Student: The target is chorismate mutase from Bacillota: METLRTQIDEIDKNLVELFEKRMELSLQIAAYKMRNNLPILNEKREAEVIEKNLSKLKNKDFEGEFIEFFKTIMHLSKQVQIRAFNEHGITIKGV

The starting nanobody, numbered sequentially like the target, is: QVQLVESGGGVVQPGRSLRLSCAASGFIDNLLYIGWYRQAPGKQRELVARIFTVSGIINYADSVKGRFTISRDNSKNTMYLQMNSLKPEDTAVYYCAALELNLRSPDKQHWGQGTQVTVSS

In silico complex, binder last:
Amino acid sequence: METLRTQIDEIDKNLVELFEKRMELSLQIAAYKMRNNLPILNEKREAEVIEKNLSKLKNKDFEGEFIEFFKTIMHLSKQVQIRAFNEHGITIKGV
Amino acid sequence: QVQLVESGGGVVQPGRSLRLSCAASGFIDNLLYIGWYRQAPGKQRELVARIFTVSGIINYADSVKGRFTISRDNSKNTMYLQMNSLKPEDTAVYYCAALELNLRSPDKQHWGQGTQVTVSS
Repeated sequence: METLRTQIDEIDKNLVELFEKRMELSLQIAAYKMRNNLPILNEKREAEVIEKNLSKLKNKDFEGEFIEFFKTIMHLSKQVQIRAFNEHGITIKGV
Repeated sequence: QVQLVESGGGVVQPGRSLRLSCAASGFIDNLLYIGWYRQAPGKQRELVARIFTVSGIINYADSVKGRFTISRDNSKNTMYLQMNSLKPEDTAVYYCAALELNLRSPDKQHWGQGTQVTVSS
């Protein structure tokens, strides 16, 4: 039990780091979209992300959880991007 | 509703070929993938092949790579499984399957009724 908890704690440390990196990249993507007048939502791109990553999943028993995981991460990424758009628009004074 | 109808199953000798068809109808715009599963007597249902609808990425089970080919005809909303060099181990009920991706609700797996493939001498 203790060894398994230690292994999960190590995985969770990596998950925290990857989550922060992914959300930071979402902010960079938002900046690119603002400069290029691109929409935040792209349902085809979202489907492509799920497809590419699901195609790499070796243990098919986790397929449902994997799809929900990526749907959730992309939903949160959109929230971060929407917030950046709104905050950028609020703080722009005239350029 | 998504509806899937299989055809093309049968009894063949080892080394022969069969082509399965799956006609898809209904609300099919939100499918993440469409593909084939099979279930042999006393075994769990397993993925045989699938095509992801947007990317076109194809996955095959290792046991069928090089022998089976999945393809789509979008003009007829029909998917095919060309099964070459059939072995007795390929004997199973083959199911057409599709996964409906829902952004606001649980994803939904759709199944056809299945078609029997029997490979025996």

Tutor: Every structure and binding outcome here is computed, with nothing measured.

Student: The first trial is Y33R in CDR1, where the tyrosine rests against the target's E63 and hydrogen-bonds to it. Is the swap expected to enhance or reduce affinity?

Tutor: It is expected to reduce it sharply, and no reliable bound pose emerges. Arginine could pair with glutamate, but it may be a poor substitute for a flat ring here. The starting design remains the parent, meaning the best design so far.

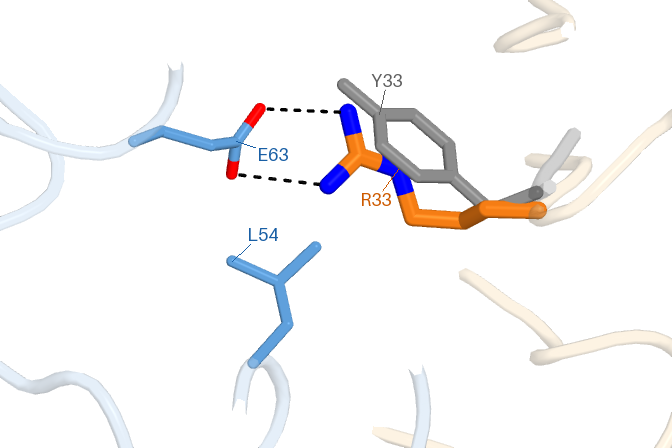
Y33R near target L54 and E63, with the old side chain gray, the new one orange and target residues blue. The close-ups each come from a single predicted structure, whose polar contacts are dashed; the description keeps to bonds found in a majority of the models.

Student: L32E replaces a CDR1 leucine lying against the target's I50 and E51. Is it neutral for binding?

Tutor: No, it is predicted to be very detrimental, with no dependable placement of the binder. A negative charge probably suits neither the greasy I50 nor the acidic E51. The parent stays.

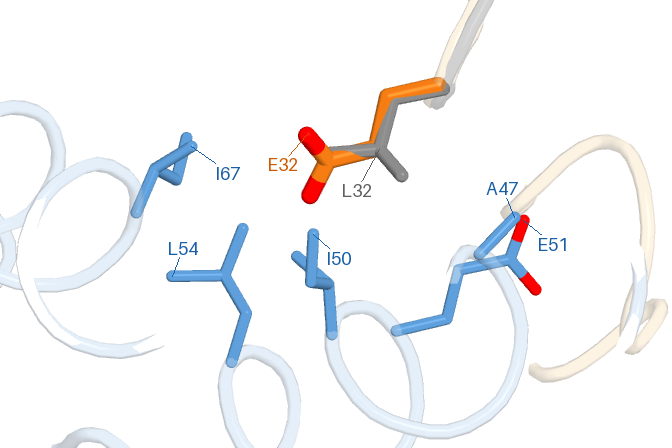
L32E laid onto the parent's pose, near target I50, E51 and L54.

Student: R50Y+S55G changes CDR2. Binder R50 forms a salt bridge with target E63 near target K60, while binder S55 touches and hydrogen-bonds to target E51. Could this cost some grip?

Tutor: Yes, the modelled grip loosens greatly and the pose becomes uncertain. Tyrosine cannot keep the salt bridge, and glycine has no hydroxyl to offer, so either could be responsible. Neither is kept.

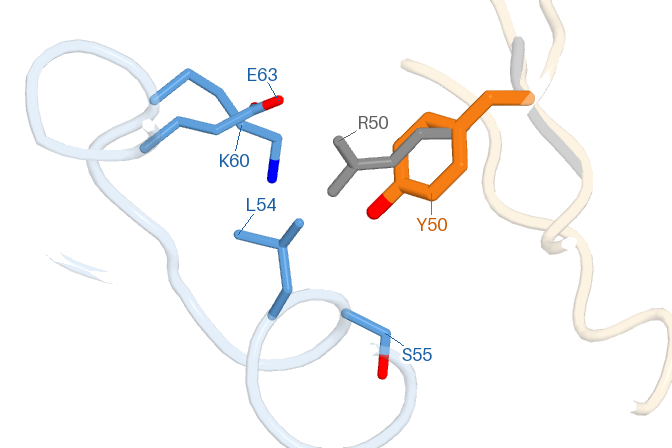
R50Y laid onto the parent's pose, near target K60 and E63.

Student: In T53S+V54I, both CDR2 residues hydrogen-bond to target E51 through their backbones, and the valine also touches target E48 and E51. Which direction does binding move?

Tutor: Upward, in the prediction. Those bonds persist, and I54 also reaches target K44. Binder R50 and N59 gain hydrogen bonds to the backbones of target L54 and S55 respectively, though binder S55 loses its packing against E51. The loop may sit better overall, but neither swap can be credited alone. This becomes the parent.

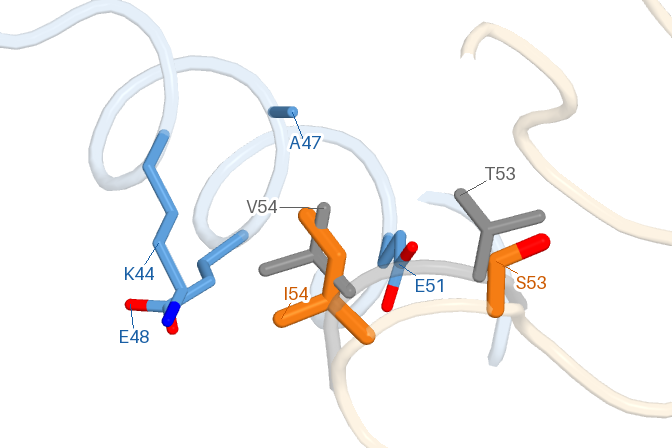
T53S+V54I beside target K44, A47, E48 and E51.

Student: F52K replaces a CDR2 ring lying across the target's E51, L54 and S55. If this variant were made, would it lose grip?

Tutor: Yes, it is predicted to lose a great deal, and it finds no convincing pose. A thin, charged lysine probably cannot cover that helix surface as phenylalanine does. The parent keeps F52.

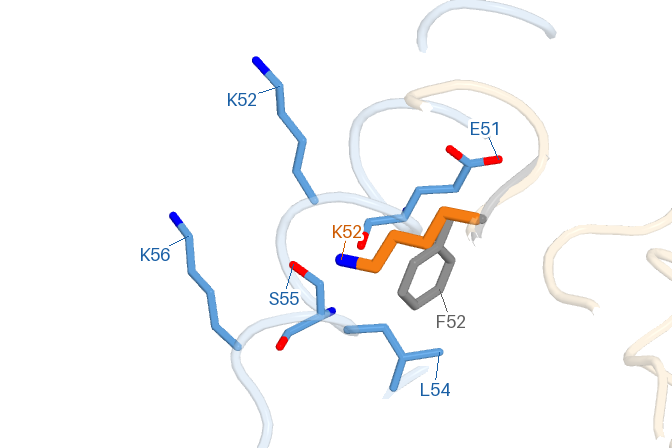
F52K laid onto the parent's pose, near target E51, L54 and S55.

Student: I54K changes the isoleucine touching target K44, E48 and E51. Is this variant a stronger binder than the parent?

Tutor: No, it is predicted to be weaker, so I54 stays. The lysine still touches both glutamates and keeps the backbone bond to E51, but it forms no salt bridge and loses K44. Repulsion between the lysines may contribute.

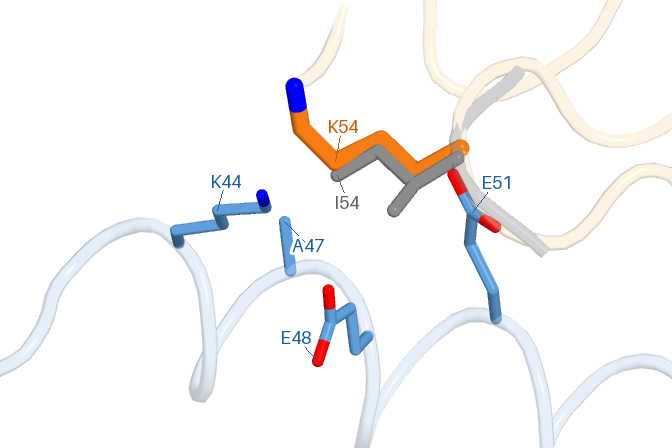
I54K beside target K44, E48 and E51.

Student: Next is S53R+I57Q in CDR2. The backbone of S53 bonds to target E51, and I57 leans on target K52. Should we expect enhanced or reduced affinity?

Tutor: Greatly reduced affinity is expected, and the pair is dropped. With no trustworthy pose, the cause is open: arginine might crowd the loop, or glutamine might lose useful nonpolar contact.

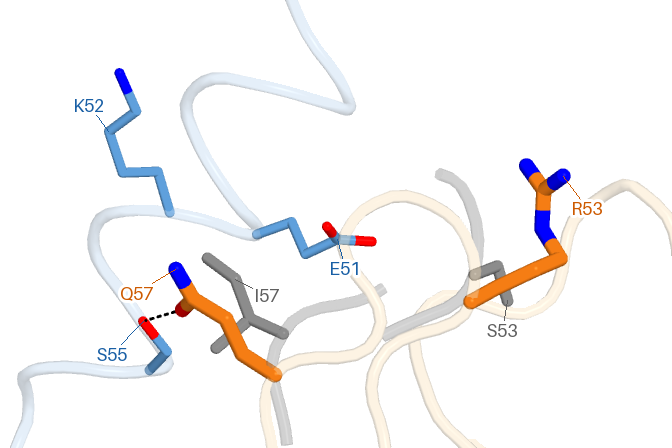
S53R+I57Q near target E51, K52 and S55.

Student: Y33F+R104S removes the tyrosine hydroxyl that bonds to target E63, along with a CDR3 arginine that has no lasting target contact. Is that neutral?

Tutor: Yes, predicted binding is about the same, and the parent stays. Neither new residue holds a steady contact, and binder R50 loses its bond to the backbone of target L54. Set beside Y33R, this suggests the ring matters more than its hydroxyl, although R104S could be masking a cost.

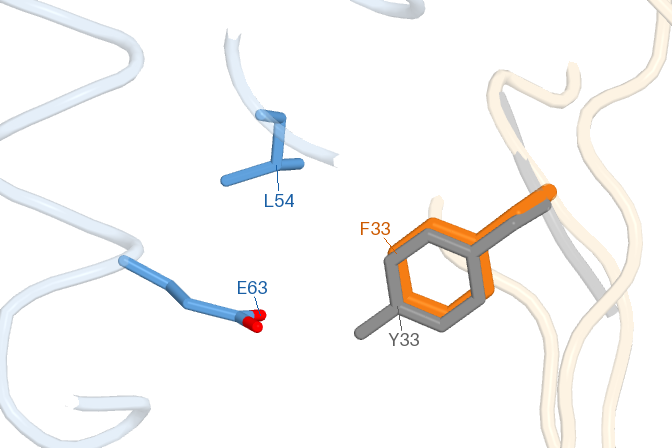
Y33F near target L54 and E63.

Student: Q109Y replaces a CDR3 glutamine that only grazes target E63. Could it cost the binder some grip?

Tutor: No, the computed grip tightens. Y109 hydrogen-bonds to E63, plausibly because its longer, stiffer side chain holds a donor within reach of the carboxylate. This variant is the new parent.

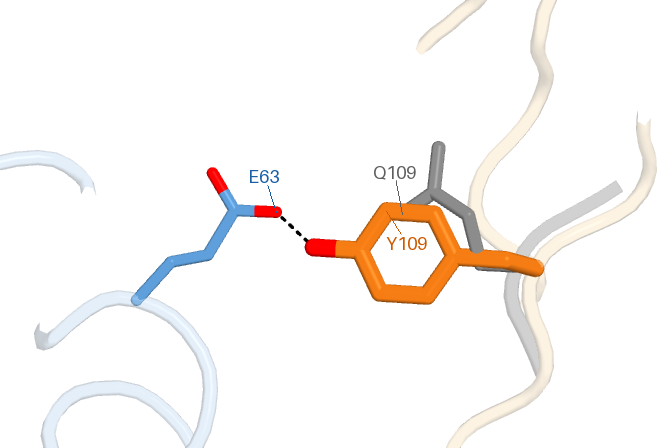
Q109Y beside target E63.

Student: Y33F+Y109Q changes both binder tyrosines that hydrogen-bond to target E63. Which way does binding move?

Tutor: Downward, by prediction. Neither replacement keeps a steady target contact, and binder R50 again loses its bond to the target backbone. Since Y33F was tolerated alongside R104S, undoing Q109Y is the likelier cause. Both tyrosines stay.

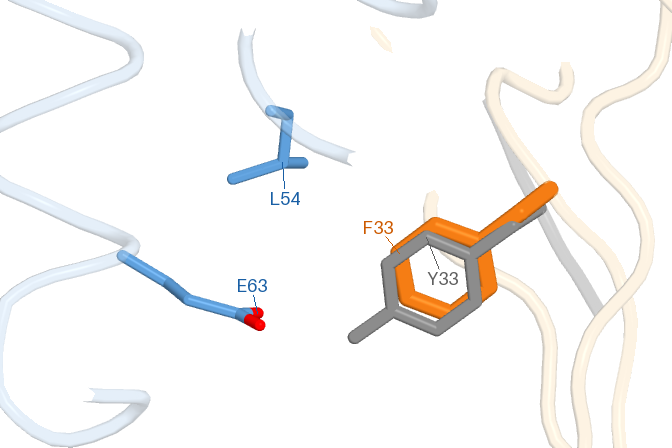
Y33F, from Y33F+Y109Q, near target L54 and E63.

Student: Now R50K+I54L. Binder R50 pairs with target E63 and bonds to the backbone of target L54, while binder I54 touches target K44, E48 and E51. Would this variant lose grip?

Tutor: Yes, its modelled grip loosens, so it is set aside. K50 keeps the salt bridge but loses the backbone bond, the new leucine trades target K44 for A47, and binder N59 lets go of target S55. Charge alone may not replace arginine's branched hydrogen-bonding group, though leucine's shape could also matter.

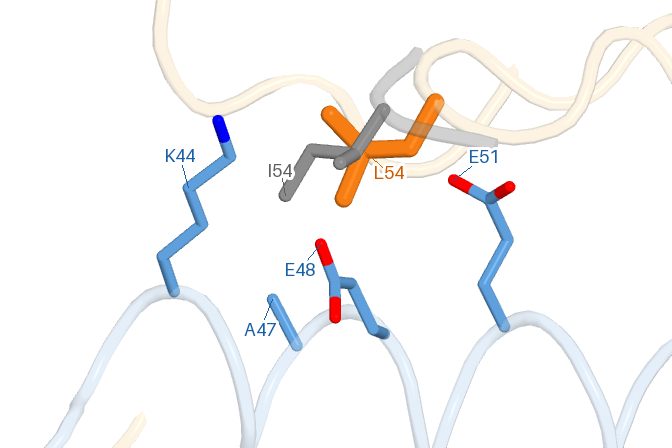
I54L beside target K44, A47, E48 and E51.

Student: I54V+S105G trims that same isoleucine and a CDR3 serine whose backbone bonds to target K71. Is it a stronger binder than the parent?

Tutor: No, it is predicted to be roughly equivalent, and the parent is unchanged. Valine keeps the isoleucine's contacts, glycine keeps the backbone bond, and binder L103 picks up target E46. Valine and isoleucine both branch next to the backbone, which may let them fit similarly.

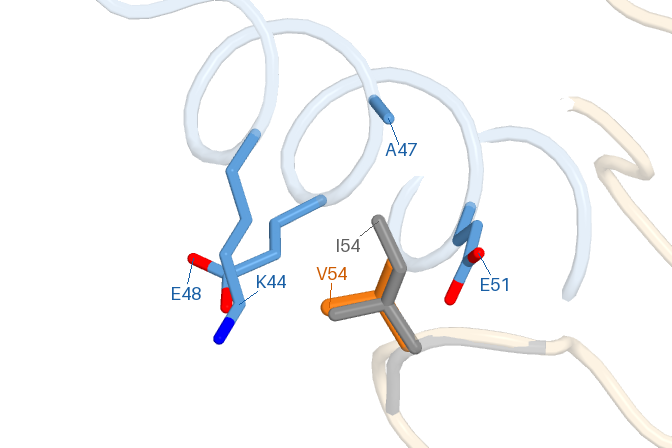
I54V beside target K44, A47, E48 and E51.

Student: In L32I+L99I, binder L32 sits against target I50 and E51, and L99 in CDR3 just brushes target E63 and I67. Is the pair expected to enhance or reduce affinity?

Tutor: It is expected to reduce it greatly, and both leucines stay. I32 leaves I50 and E51, and both isoleucines contact I67. Elsewhere, binder N59 loses target S55, and binder L101 shifts from target A47 to K71. Moving a branch point seems enough to disturb the wider fit, though the swaps cannot be separated.

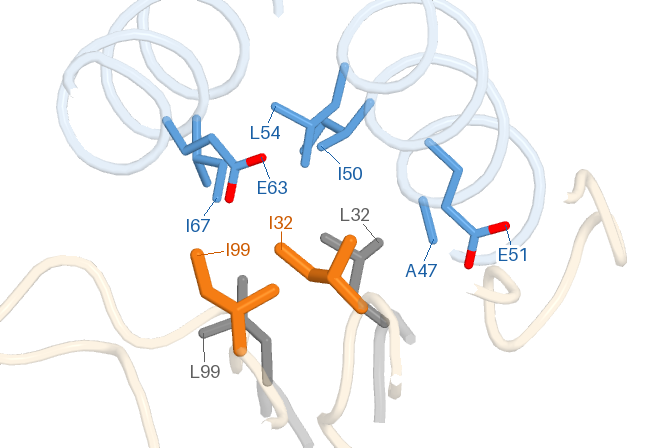
L32I+L99I among target I50, E51, E63 and I67.

Student: L32N+R50E changes the leucine on target I50 and E51, plus the arginine paired with target E63. Is this a neutral change?

Tutor: No, it is predicted to be severely detrimental, leaving no credible pose. Asparagine gives up nonpolar surface, and glutamate would face E63 with a like charge. Either could explain the result, and neither goes forward.

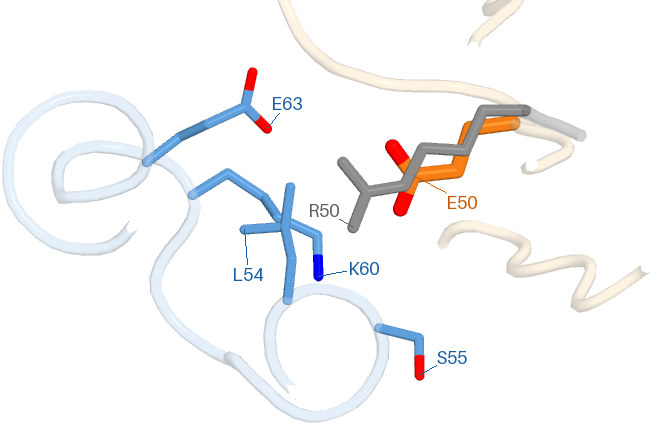
R50E laid onto the parent's pose, near target K60 and E63.

Student: What about S55T+S105G? Binder S55 bonds to target E51 through both backbone and side chain, and the backbone of S105 bonds to target K71. Could this cost some grip?

Tutor: No, the predicted grip tightens, making this the parent. Those bonds all survive, and T55 adds packing against target E51 and K52. Threonine's extra methyl group is a plausible reason, since S105G earlier belonged to a neutral pair, but no trial tests either alone.

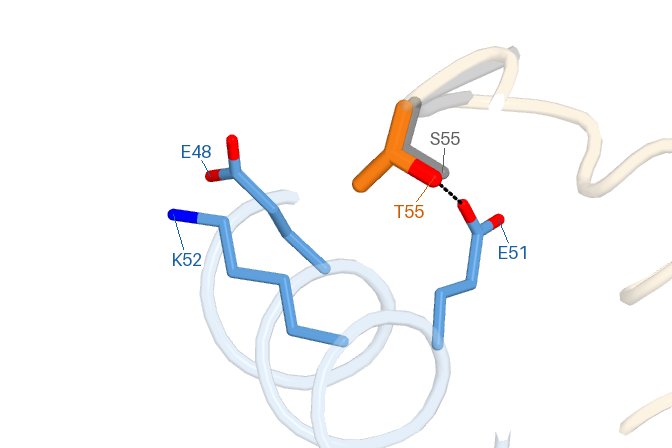
S55T beside target E48, E51 and K52.

Student: In I57Q+L101F, binder I57 touches target K52 and S55, and L101 in CDR3 touches target A47 and I50. Where does binding go?

Tutor: Downward, as computed, so the parent stays. Q57 gains a hydrogen bond to target S55, but both it and binder T55 lose K52. F101 keeps the leucine's partners and adds target K71. The lost packing may outweigh the gains, or the ring may fit poorly.

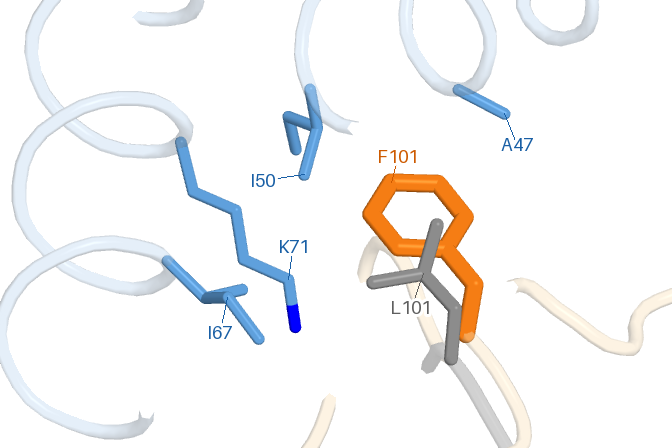
L101F among target A47, I50, I67 and K71.

Student: L101F+N102S changes that leucine on target A47 and I50, together with its neighbor, whose backbone bonds to target K71. If made, would it lose grip?

Tutor: Yes, its grip is predicted to loosen, and it is dropped. F101 again adds K71, S102 keeps the backbone bond, and binder D107 is no longer close to the like-charged target E68. These contacts do not explain the loss. L101F is suspect because both losing pairs share it, but it is never isolated.

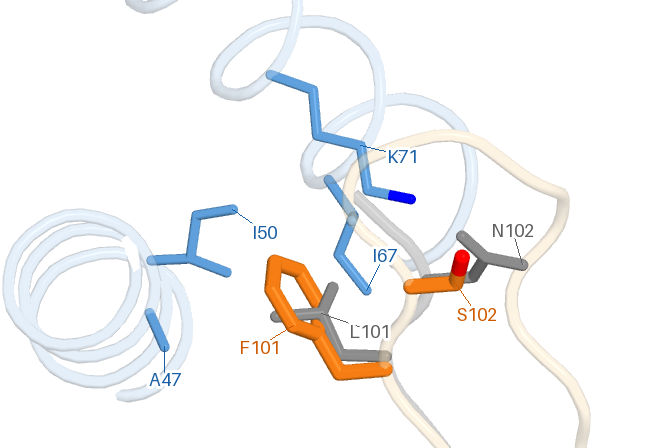
L101F+N102S near target A47, I50, I67 and K71.

Student: L32K+G105N replaces the leucine against target I50 and E51, and the glycine bonded to target K71. Is this variant stronger than the parent?

Tutor: No, it is predicted to be far weaker, with no settled pose, and the parent stands. Lysine might complement E51, but it probably sacrifices the fit against I50. That agrees with the other swaps at binder position 32, though G105N may contribute.

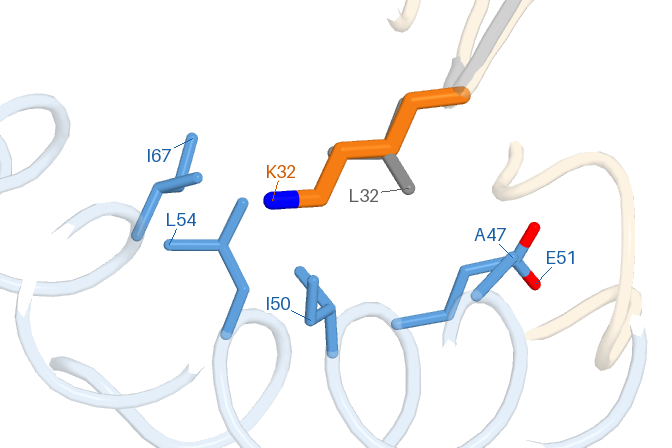
L32K laid onto the parent's pose, near target I50, E51 and L54.

Student: In R50Y+I54N, the arginine holds target E63 and the backbone of target L54, while the isoleucine now touches target K44, A47, E48 and E51. Is affinity expected to rise or fall?

Tutor: It is expected to fall steeply. Y50 hydrogen-bonds to target K60 but loses the arginine's bonds. N54 adds a hydrogen bond to E51 while giving up K44, A47 and E48, and binder S53 loses its bond to E51. The new polar contacts apparently cannot repay the lost salt bridge and packing, so the parent stays.

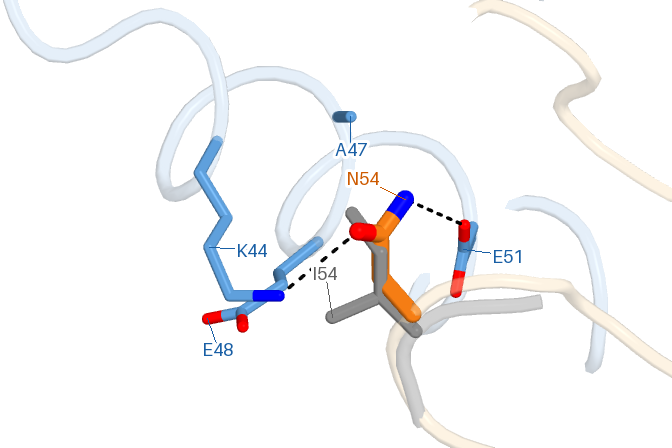
I54N beside target K44, A47, E48 and E51.

Student: Which design ranks best overall?

Tutor: The one carrying T53S+V54I+S55T+S105G+Q109Y. It is predicted to bind far better than the start, with moderate confidence in its modelled interface. Its sequence is: QVQLVESGGGVVQPGRSLRLSCAASGFIDNLLYIGWYRQAPGKQRELVARIFSITGIINYADSVKGRFTISRDNSKNTMYLQMNSLKPEDTAVYYCAALELNLRGPDKYHWGQGTQVTVSS

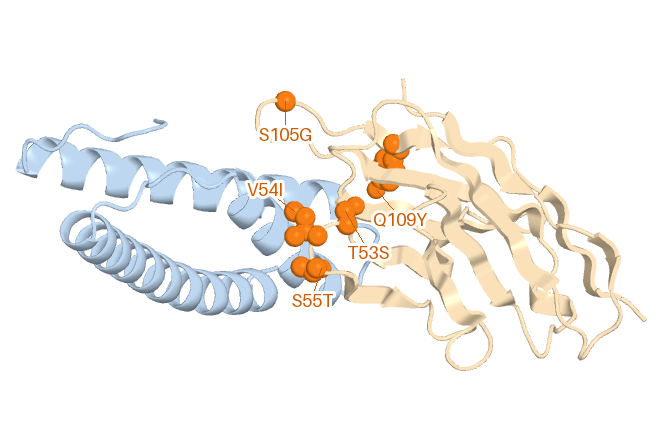
The final complex, with the target pale blue, the binder pale orange and side chains that differ from the start as orange spheres.

Student: What does this target want from a binder?

Tutor: The predictions favor closely fitted nonpolar side chains along its helices, with hydrogen-bond donors around target E51 and E63. At E51, the binder's backbone at positions 53 to 55 supplies bonds, with a small serine at 53, isoleucine or valine at 54 and threonine at 55. Binder L32 and F52 pack alongside, supported by I57 and L101, although the evidence for those last two comes from paired swaps.

At target E63, the predictions favor arginine at binder position 50, tyrosine at 109 and an aromatic ring at 33. Target K71 is held by the backbones of binder N102 and G105 and by a salt bridge from D107, which no trial changes.

They disfavor charge at binder positions 32, 33, 52 and 54, even beside an oppositely charged target residue. Every variant replacing L32 or R50 also ranks lower, conservative swaps included, as do those that gain a hydrogen bond at 54 or 57 while giving up packing.